Engineer: The target is a NodB homology domain-containing protein from Bdellovibrio, possibly just one domain, and the binder is a nanobody.

Target: MKTKSLFFRNDDLGWMPQQFERLLELFRKHELILCTAAIPLYCHDSYKKGAFAADKNVLEIHSHGYSHLDHQTEGKKAEFGSSRTTEAVTHDLTRSLQITRDLFPELYFEAFTPPWNRIEDRFIPVLKEVGFKVLSRDGDKTLPAAGLSEINIHVDVHTSKKGKLTSSGAIWEQVQSNWNSSDLCGVMLHHKHMDDSDFTTLDAFLGEVKAKGIPVLSYREIYEGNRGN

Starting nanobody: QVQLVESGGGLVQPGGSLRLSCAASGFTVSDHLMYWVRQAPGKGPEWLSHMTAESGSTKYTDSVKGRFTISRDNAKNTLYLQMNSLKPDDTAVYYCVALINDGIYRLYWGQGTQVTVSS

The two are predicted to dock like this:
Amino acid sequence: MKTKSLFFRNDDLGWMPQQFERLLELFRKHELILCTAAIPLYCHDSYKKGAFAADKNVLEIHSHGYSHLDHQTEGKKAEFGSSRTTEAVTHDLTRSLQITRDLFPELYFEAFTPPWNRIEDRFIPVLKEVGFKVLSRDGDKTLPAAGLSEINIHVDVHTSKKGKLTSSGAIWEQVQSNWNSSDLCGVMLHHKHMDDSDFTTLDAFLGEVKAKGIPVLSYREIYEGNRGN
Amino acid sequence: QVQLVESGGGLVQPGGSLRLSCAASGFTVSDHLMYWVRQAPGKGPEWLSHMTAESGSTKYTDSVKGRFTISRDNAKNTLYLQMNSLKPDDTAVYYCVALINDGIYRLYWGQGTQVTVSS
């Protein structure tokens, strides 16, 4: 018995909106929910039309940084790294929540995905103070702070340094590996990096997920089911 | 200690109804994501329905939509599955399942209750 639960986080909404619409149509086709991290400064009122007037059963939206700018002068990229003051970060995080919620009020959930999955530890409490309920990063990171949940991805389909996962079998291999240690697996997608073969691969995988009856959850559903933590 | 105990299974004729119960202890049902899952002989698990904690929102797989209803009674700390218009293909062991994060996300399963739909 190797089937458990999944969620999907697509990063970088605000860029490549036609590729995003194509991704969303795959999730609609298979009647599965896509959670996507939207960059507040790159999403506009025009995003309130078409695919974004979509059913809450297919799309959930949360905040992806503020501007997605790398503020580091050296080292690994980060928007919310050691080079920033708490005041500047608090301003950007407050604006991030306000803008994204106002653009997508019916689809919004108060989760935060930092660009490059990086946020300096001293800024994590600021997320809660501003009004975020969930931090979403990658891997087995743990939060010391009370009142903020962490819901992380563990499978990177498109941007892994080992290369893209180019078959549904390759995606299943990574999912099943994570299911050995957790009964919930987060799968990260990047619509802006998908070519035609990537869409074909994902279509097959989602079809198999649907056919197996695997529960696919939103951040709201996961958060509500674990608020006693 | 988390415990889930299903009851209400049995033999029923096609077109009949059953109501399954899942009594929970060691946690509060309304604080967690709750599921009904079934497993027919020789098949993998089929995730039928779930109910969210706060809003009580429900989702159903296509094979049971319109026939099965998930619900809960918070005072009794109990989850229910009302099964109507039962078919032979509904024959399976039915499990109540909770998703709980106690440092990592874990699924906690009941022992199961047998439902047999046969004339």
């Amino acid at each position: 018995m190797k089937t458990k639960s999944l969620f999907f986080r697509n990063d970088d909404l605000g860029w490549m909106p036609q590729q995003f619409e194509r991704l969303l149509e795959l999730f609609r086709k298979h009647e599965l929910i896509l959670c996507t991290a939207a960059i507040p400064l790159y999403c506009h009122d025009s995003y309130k039309k078409g695919a974004f007037a979509a059913d809450k059963n297919v799309l959930e939206i949360h905040s992806h940084g503020y501007s997605h700018l790398d503020h580091q002068t050296e080292g690994k990229k980060a928007e919310f790294g050691s080079s920033r003051t708490t005041e500047a970060v608090t301003h950007d995080l407050t604006r991030s929540l306000q803008i994204t919620r106002d653009l997508f009020p019916e689809l919004y959930f108060e989760a935060f995905t930092p660009p490059w999955n990086r946020i300096e530890d001293r800024f994590i409490p600021v997320l809660k103070e501003v009004g975020f309920k969930v931090l979403s990063r990658d891997g087995d990171k743990t939060l010391p702070a009370a009142g903020l949940s962490e819901i992380n991805i563990h499978v990177d389909v498109h941007t892994s340094k080992k290369g893209k996962l180019t078959s549904s079998g390759a995606i299943w291999e990574q999912v099943q590996s994570n299911w050995n240690s957790s009964d919930l697996c987060g799968v990260m997608l990047h619509h802006k990096h998908m070519d035609d073969s990537d869409f074909t691969t994902l279509d097959a995988f989602l079809g198999e997920v649907k056919a197996k009856g695997i529960p696919v959850l939103s951040y709201r559903e996961i958060y509500e089911g674990n608020r006693g933590n | 200690q988390v415990q889930l105990v299903e009851s209400g299974g049995g033999l029923v004729q096609p077109g009949g109804s059953l109501r399954l119960s899942c009594a929970a202890s060691g946690f509060t049902v309304s604080d967690h994501l709750m599921y009904w899952v079934r497993q027919a002989p020789g098949k993998g698990p089929e995730w039928l329905s779930h109910m969210t904690a706060e809003s009580g929102s429900t989702k159903y797989t296509d094979s049971v939509k319109g026939r099965f209803t998930i619900s809960r009674d918070n005072a009794k700390n109990t989850l229910y599955l009302q099964m109507n218009s039962l078919k032979p293909d509904d024959t399976a062991v039915y499990y109540c399942v909770a998703l709980i994060n106690d440092g990592i996300y874990r699924l906690y399963w009941g022992q199961g209750t047998q439902v047999t739909v046969s004339s």

Where does the nanobody sit?

Analyst: Against the target's C-terminal helix around Glu221, the neighboring Pro215, Leu217 and Leu184, and a patch at Lys4 and Asp183. Numbering is sequential along each chain, not an antibody scheme. All structures and binding changes here are computed predictions, not measurements.

Engineer: The first mutant has tyrosine in place of Glu54 in CDR2 and lysine in place of Asn101 in CDR3. Glu54 salt-bridges target Arg227 but lies near Glu224; Asn101 contacts target Asn226. What happens?

Analyst: It scores above the start and becomes the incumbent, the design to build on. Tyr54 rests against both old partners, and Lys101 adds a hydrogen bond to target Glu150's backbone. Relieving repulsion with Glu224 may help, though neither change is isolated.

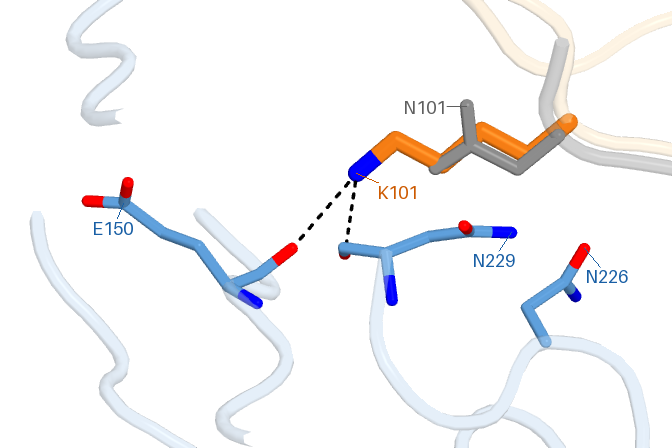
Lysine (orange) in place of Asn101 (gray), with target Glu150, Asn226 and Asn229 in blue. Dashes in these pictures mark polar contacts in a single prediction; a bond that most other predictions lack is treated as absent in the text.

Engineer: Next is asparagine in place of Asp31 in CDR1, which grazes target Glu224 and Gly225, and isoleucine in place of Leu107 in CDR3, which lies against target Lys4 and Asp183.

Analyst: That scores far below the incumbent. Both positions keep their partners, so the contacts don't explain the drop.

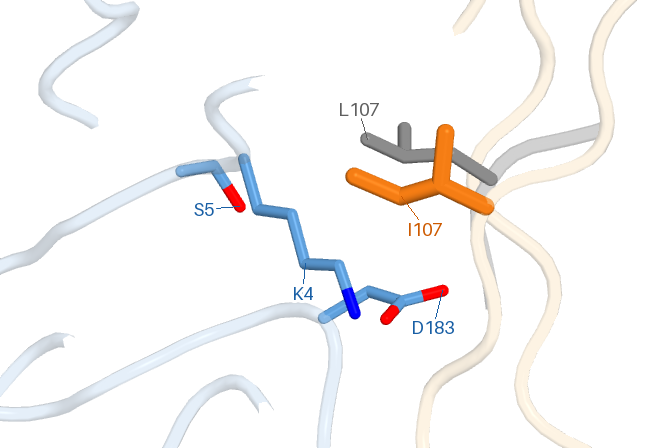
Isoleucine in place of Leu107, with target Lys4, Ser5 and Asp183.

Engineer: What about asparagine in place of Leu107, with tyrosine in place of Ala53, a CDR2 residue touching target Glu224?

Analyst: It underperforms in silico. Tyr53 meets target Arg227 instead, while Asn107 bonds to target Thr3's backbone but leaves Lys4. Losing nonpolar packing there may cost more than the bond repays.

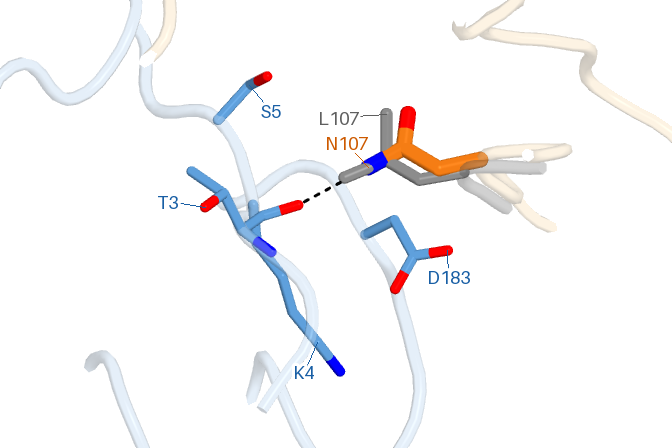
Asparagine in place of Leu107, with target Thr3, Lys4 and Asp183.

Engineer: And that same asparagine with serine in place of Ala53?

Analyst: Also below the incumbent. Ser53 hydrogen-bonds to the backbone of target Glu224 and Gly225, but Asn107 again leaves Lys4. The shared asparagine is the likelier cause, without proof.

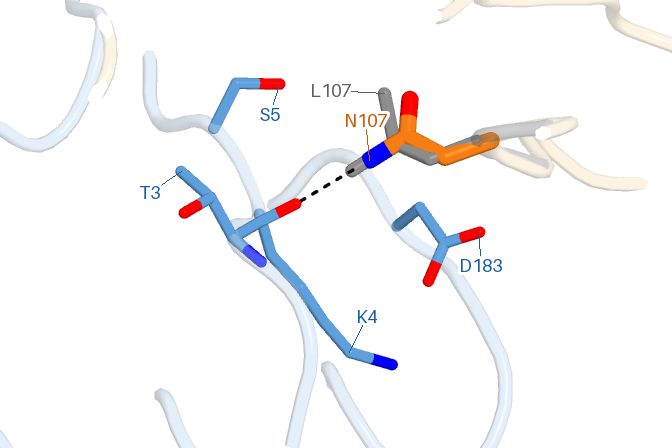
Asparagine in place of Leu107, with target Thr3, Lys4, Ser5 and Asp183.

Engineer: Now leucine in place of Asp31, at the interface's edge, and glutamate in place of Leu33, the CDR1 residue against target Leu217.

Analyst: This underperforms heavily in silico, and the nanobody docks differently. Leu31 has no lasting contact, and Glu33 pairs with target Arg95. A charge probably suits the surface around Leu217 poorly, especially with acidic Glu221 nearby.

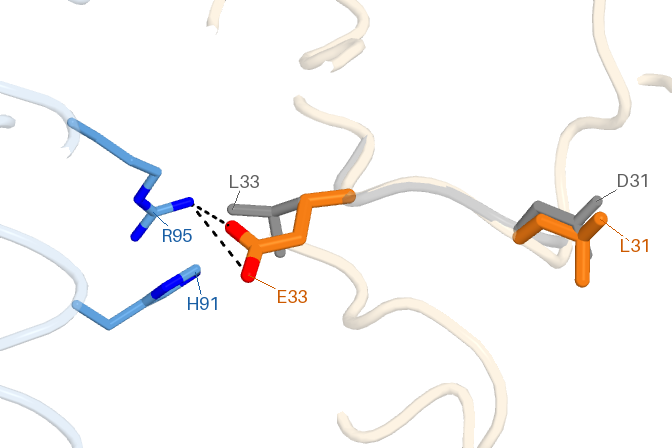
Glutamate in place of Leu33 and leucine in place of Asp31, with target His91 and Arg95 and the old binder overlaid on the new pose.

Engineer: How about asparagine in place of Lys59, CDR2's salt bridge to target Glu221, and valine in place of Leu107, beside target Lys4?

Analyst: It scores far below the incumbent, with no reliable placement to read contacts from. Removing a charge pair while shortening a packing side chain plausibly loosens two anchors together.

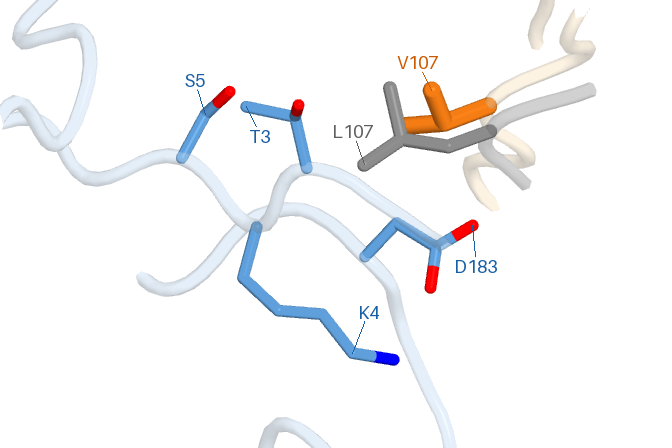
Valine in place of Leu107, with target Thr3, Lys4 and Asp183.

Engineer: Next come glycine in place of Thr52 in CDR2 and, in CDR3, phenylalanine in place of Leu99 and threonine in place of Ile104. Thr52 contacts target Glu221 and Glu224. Leu99 only brushes target Asp183 and Leu217, as Ile104 does Ser181.

Analyst: This outperforms the incumbent in silico, and all three carry forward. Phe99 nestles against target Leu184, Leu217 and Ile222, Thr104 hydrogen-bonds to target Ser182, and Gly52 makes no stable contact. Covering that hydrophobic patch with a larger ring is a plausible reason, but the credit belongs to the set.

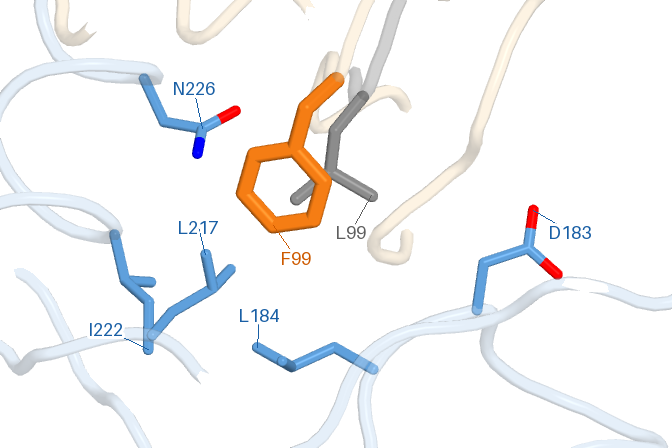
Phenylalanine in place of Leu99, with target Leu184, Leu217 and Ile222.

Engineer: On this background, what of asparagine in place of Asp31 and isoleucine in place of Leu107? Asp31 still skims the target helix, and Leu107 still meets target Lys4 and Asp183.

Analyst: The pair scores below the new incumbent. Their contacts persist, though elsewhere binder Tyr35 loses a bond to target Ser5. Isoleucine's branching near the backbone might fit less well, but the contacts give no clear cause.

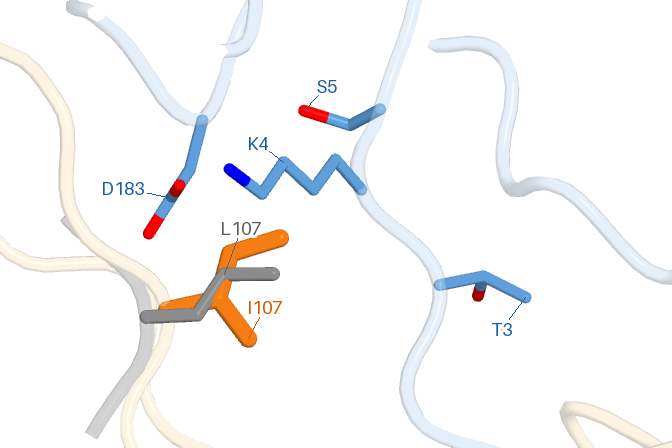
Isoleucine in place of Leu107, with target Thr3, Lys4 and Asp183.

Engineer: In CDR2, take phenylalanine in place of His50, which hydrogen-bonds to target Glu221, and histidine in place of Ser55, which hardly reaches target Glu224.

Analyst: That mutant underperforms in silico. Phe50 touches Glu221 without the bond, and His55 finds no steady partner. The carboxylate probably prefers a hydrogen-bond donor beside it.

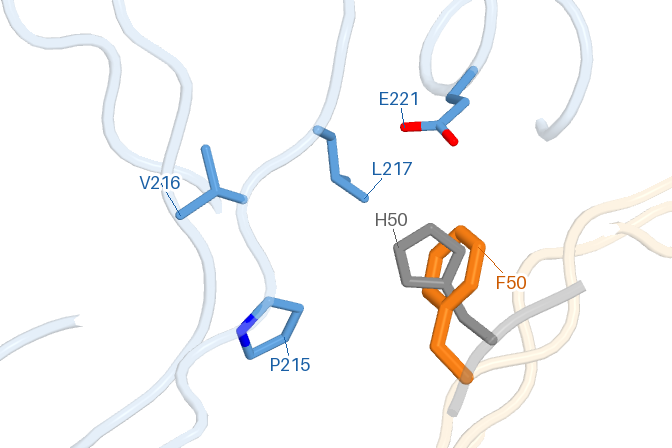
Phenylalanine in place of His50, with target Pro215, Leu217 and Glu221.

Engineer: And leucine in place of His50, with alanine in place of Ile100, a CDR3 residue grazing target Asn226?

Analyst: It scores far below the incumbent, and no dependable pose emerges. Leucine cannot hydrogen-bond to Glu221 either, which fits the same inference, although trimming Ile100 could also unsettle CDR3.

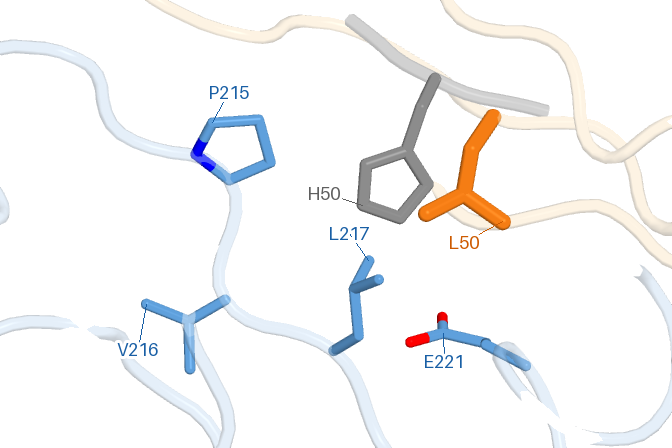
Leucine in place of His50, with target Pro215, Leu217 and Glu221.

Engineer: What about glycine in place of His32 in CDR1 and glycine in place of Ala53? His32 bonds to target Gly225's backbone, and Ala53 touches target Glu224.

Analyst: It scores above the incumbent and replaces it. Gly32 makes little contact, while Gly53's backbone hydrogen-bonds to Glu224. Binder Leu33 shifts from target Leu217 to Glu221. Together the glycines may let the loops settle differently against the helix.

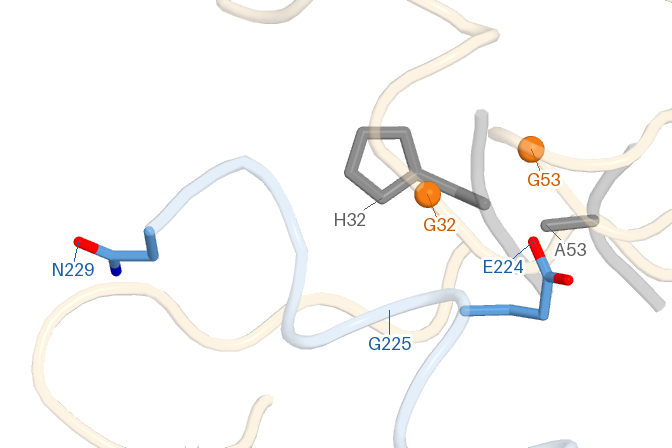
Glycine in place of both His32 and Ala53, with target Glu224, Gly225 and Asn229.

Engineer: Now phenylalanine in place of Tyr54, whose ring meets target Arg227, and tryptophan in place of Tyr105 in CDR3. Tyr105 lies against target Leu184, Ile222 and Asn226, and bonds to Glu150, Asp183 and Asn226.

Analyst: It scores about level, so the incumbent stays. Phe54 keeps the same contacts. Trp105 loses the bonds to Glu150 and Asn226 but extends its packing to target Gly225. Aromatic bulk seems to matter more than either hydroxyl.

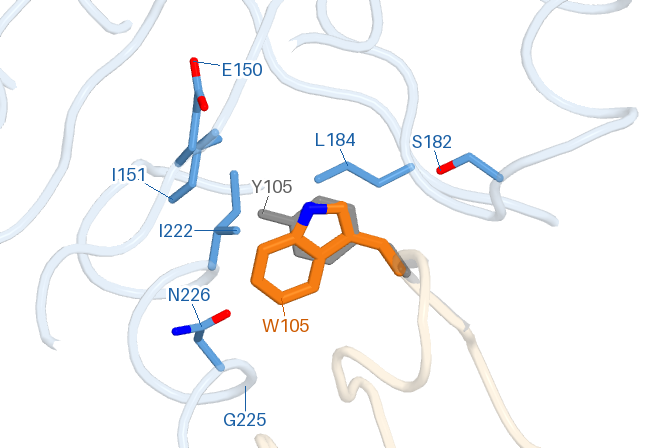
Tryptophan in place of Tyr105, with target Glu150, Leu184, Ile222, Gly225 and Asn226.

Engineer: What about asparagine in place of both Asp31, still peripheral, and Leu107, still against target Lys4 and Asp183?

Analyst: In silico it underperforms the incumbent. Asn31 reaches target Gly228, but Asn107 gives up Lys4, again suggesting that leucine's packing is useful.

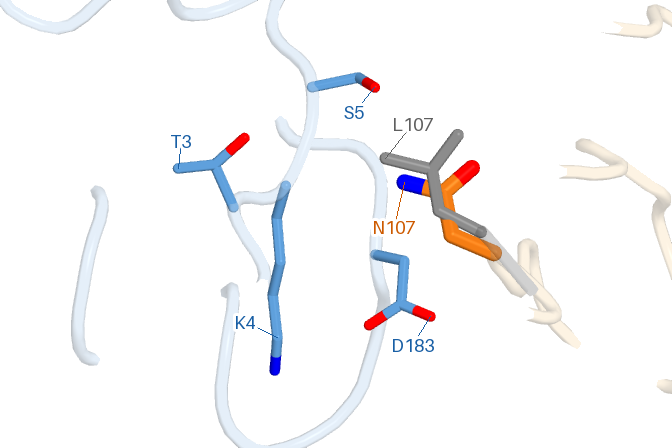
Asparagine in place of Leu107, with target Lys4, Ser5 and Asp183.

Engineer: And proline in place of that same Leu107, with isoleucine in place of Thr104, which hydrogen-bonds to target Ser181 and Ser182?

Analyst: That scores far below the incumbent, without a trustworthy pose. Isoleucine lacks threonine's hydroxyl, and proline, having no amide hydrogen, may break the backbone bond to target Asp183. Either could contribute.

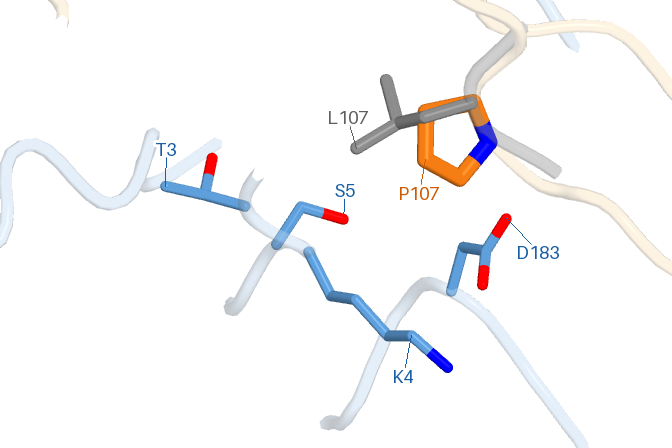
Proline in place of Leu107, overlaid on the earlier pose, with target Thr3, Lys4 and Asp183.

Engineer: Which design is best overall?

Analyst: The incumbent carrying Gly32, Gly52, Gly53, Tyr54, Phe99, Lys101 and Thr104. It scores far above the start, with a confidently predicted interface.

Final nanobody: QVQLVESGGGLVQPGGSLRLSCAASGFTVSDGLMYWVRQAPGKGPEWLSHMGGYSGSTKYTDSVKGRFTISRDNAKNTLYLQMNSLKPDDTAVYYCVAFIKDGTYRLYWGQGTQVTVSS

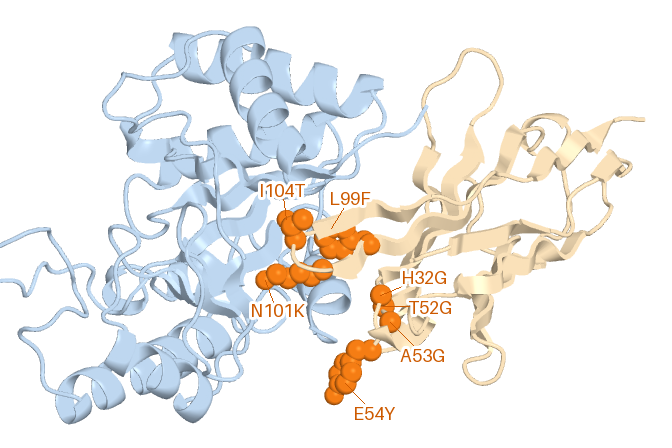
The final complex, with the target pale blue, the binder pale orange and side chains differing from the start as orange spheres.

Engineer: So what does this target want from a binder?

Analyst: The predictions favor aromatic rings at binder positions 99 and 105 over target Leu184 and Ile222, and another at 54 against target Arg227. They favor a donor and a positive charge, His50 and Lys59, facing target Glu221, a small hydroxyl at 104 beside target Ser182, and glycines at 32, 52 and 53 near the helix. Leu107 is favored against target Lys4 and Asp183, since every mutant replacing it scores lower.

They disfavor an acid at binder position 33, nonpolar replacements for His50, losing Lys59's charge, and polar, beta-branched or proline residues at 107. Because changes always come in groups, each single-position preference remains an inference.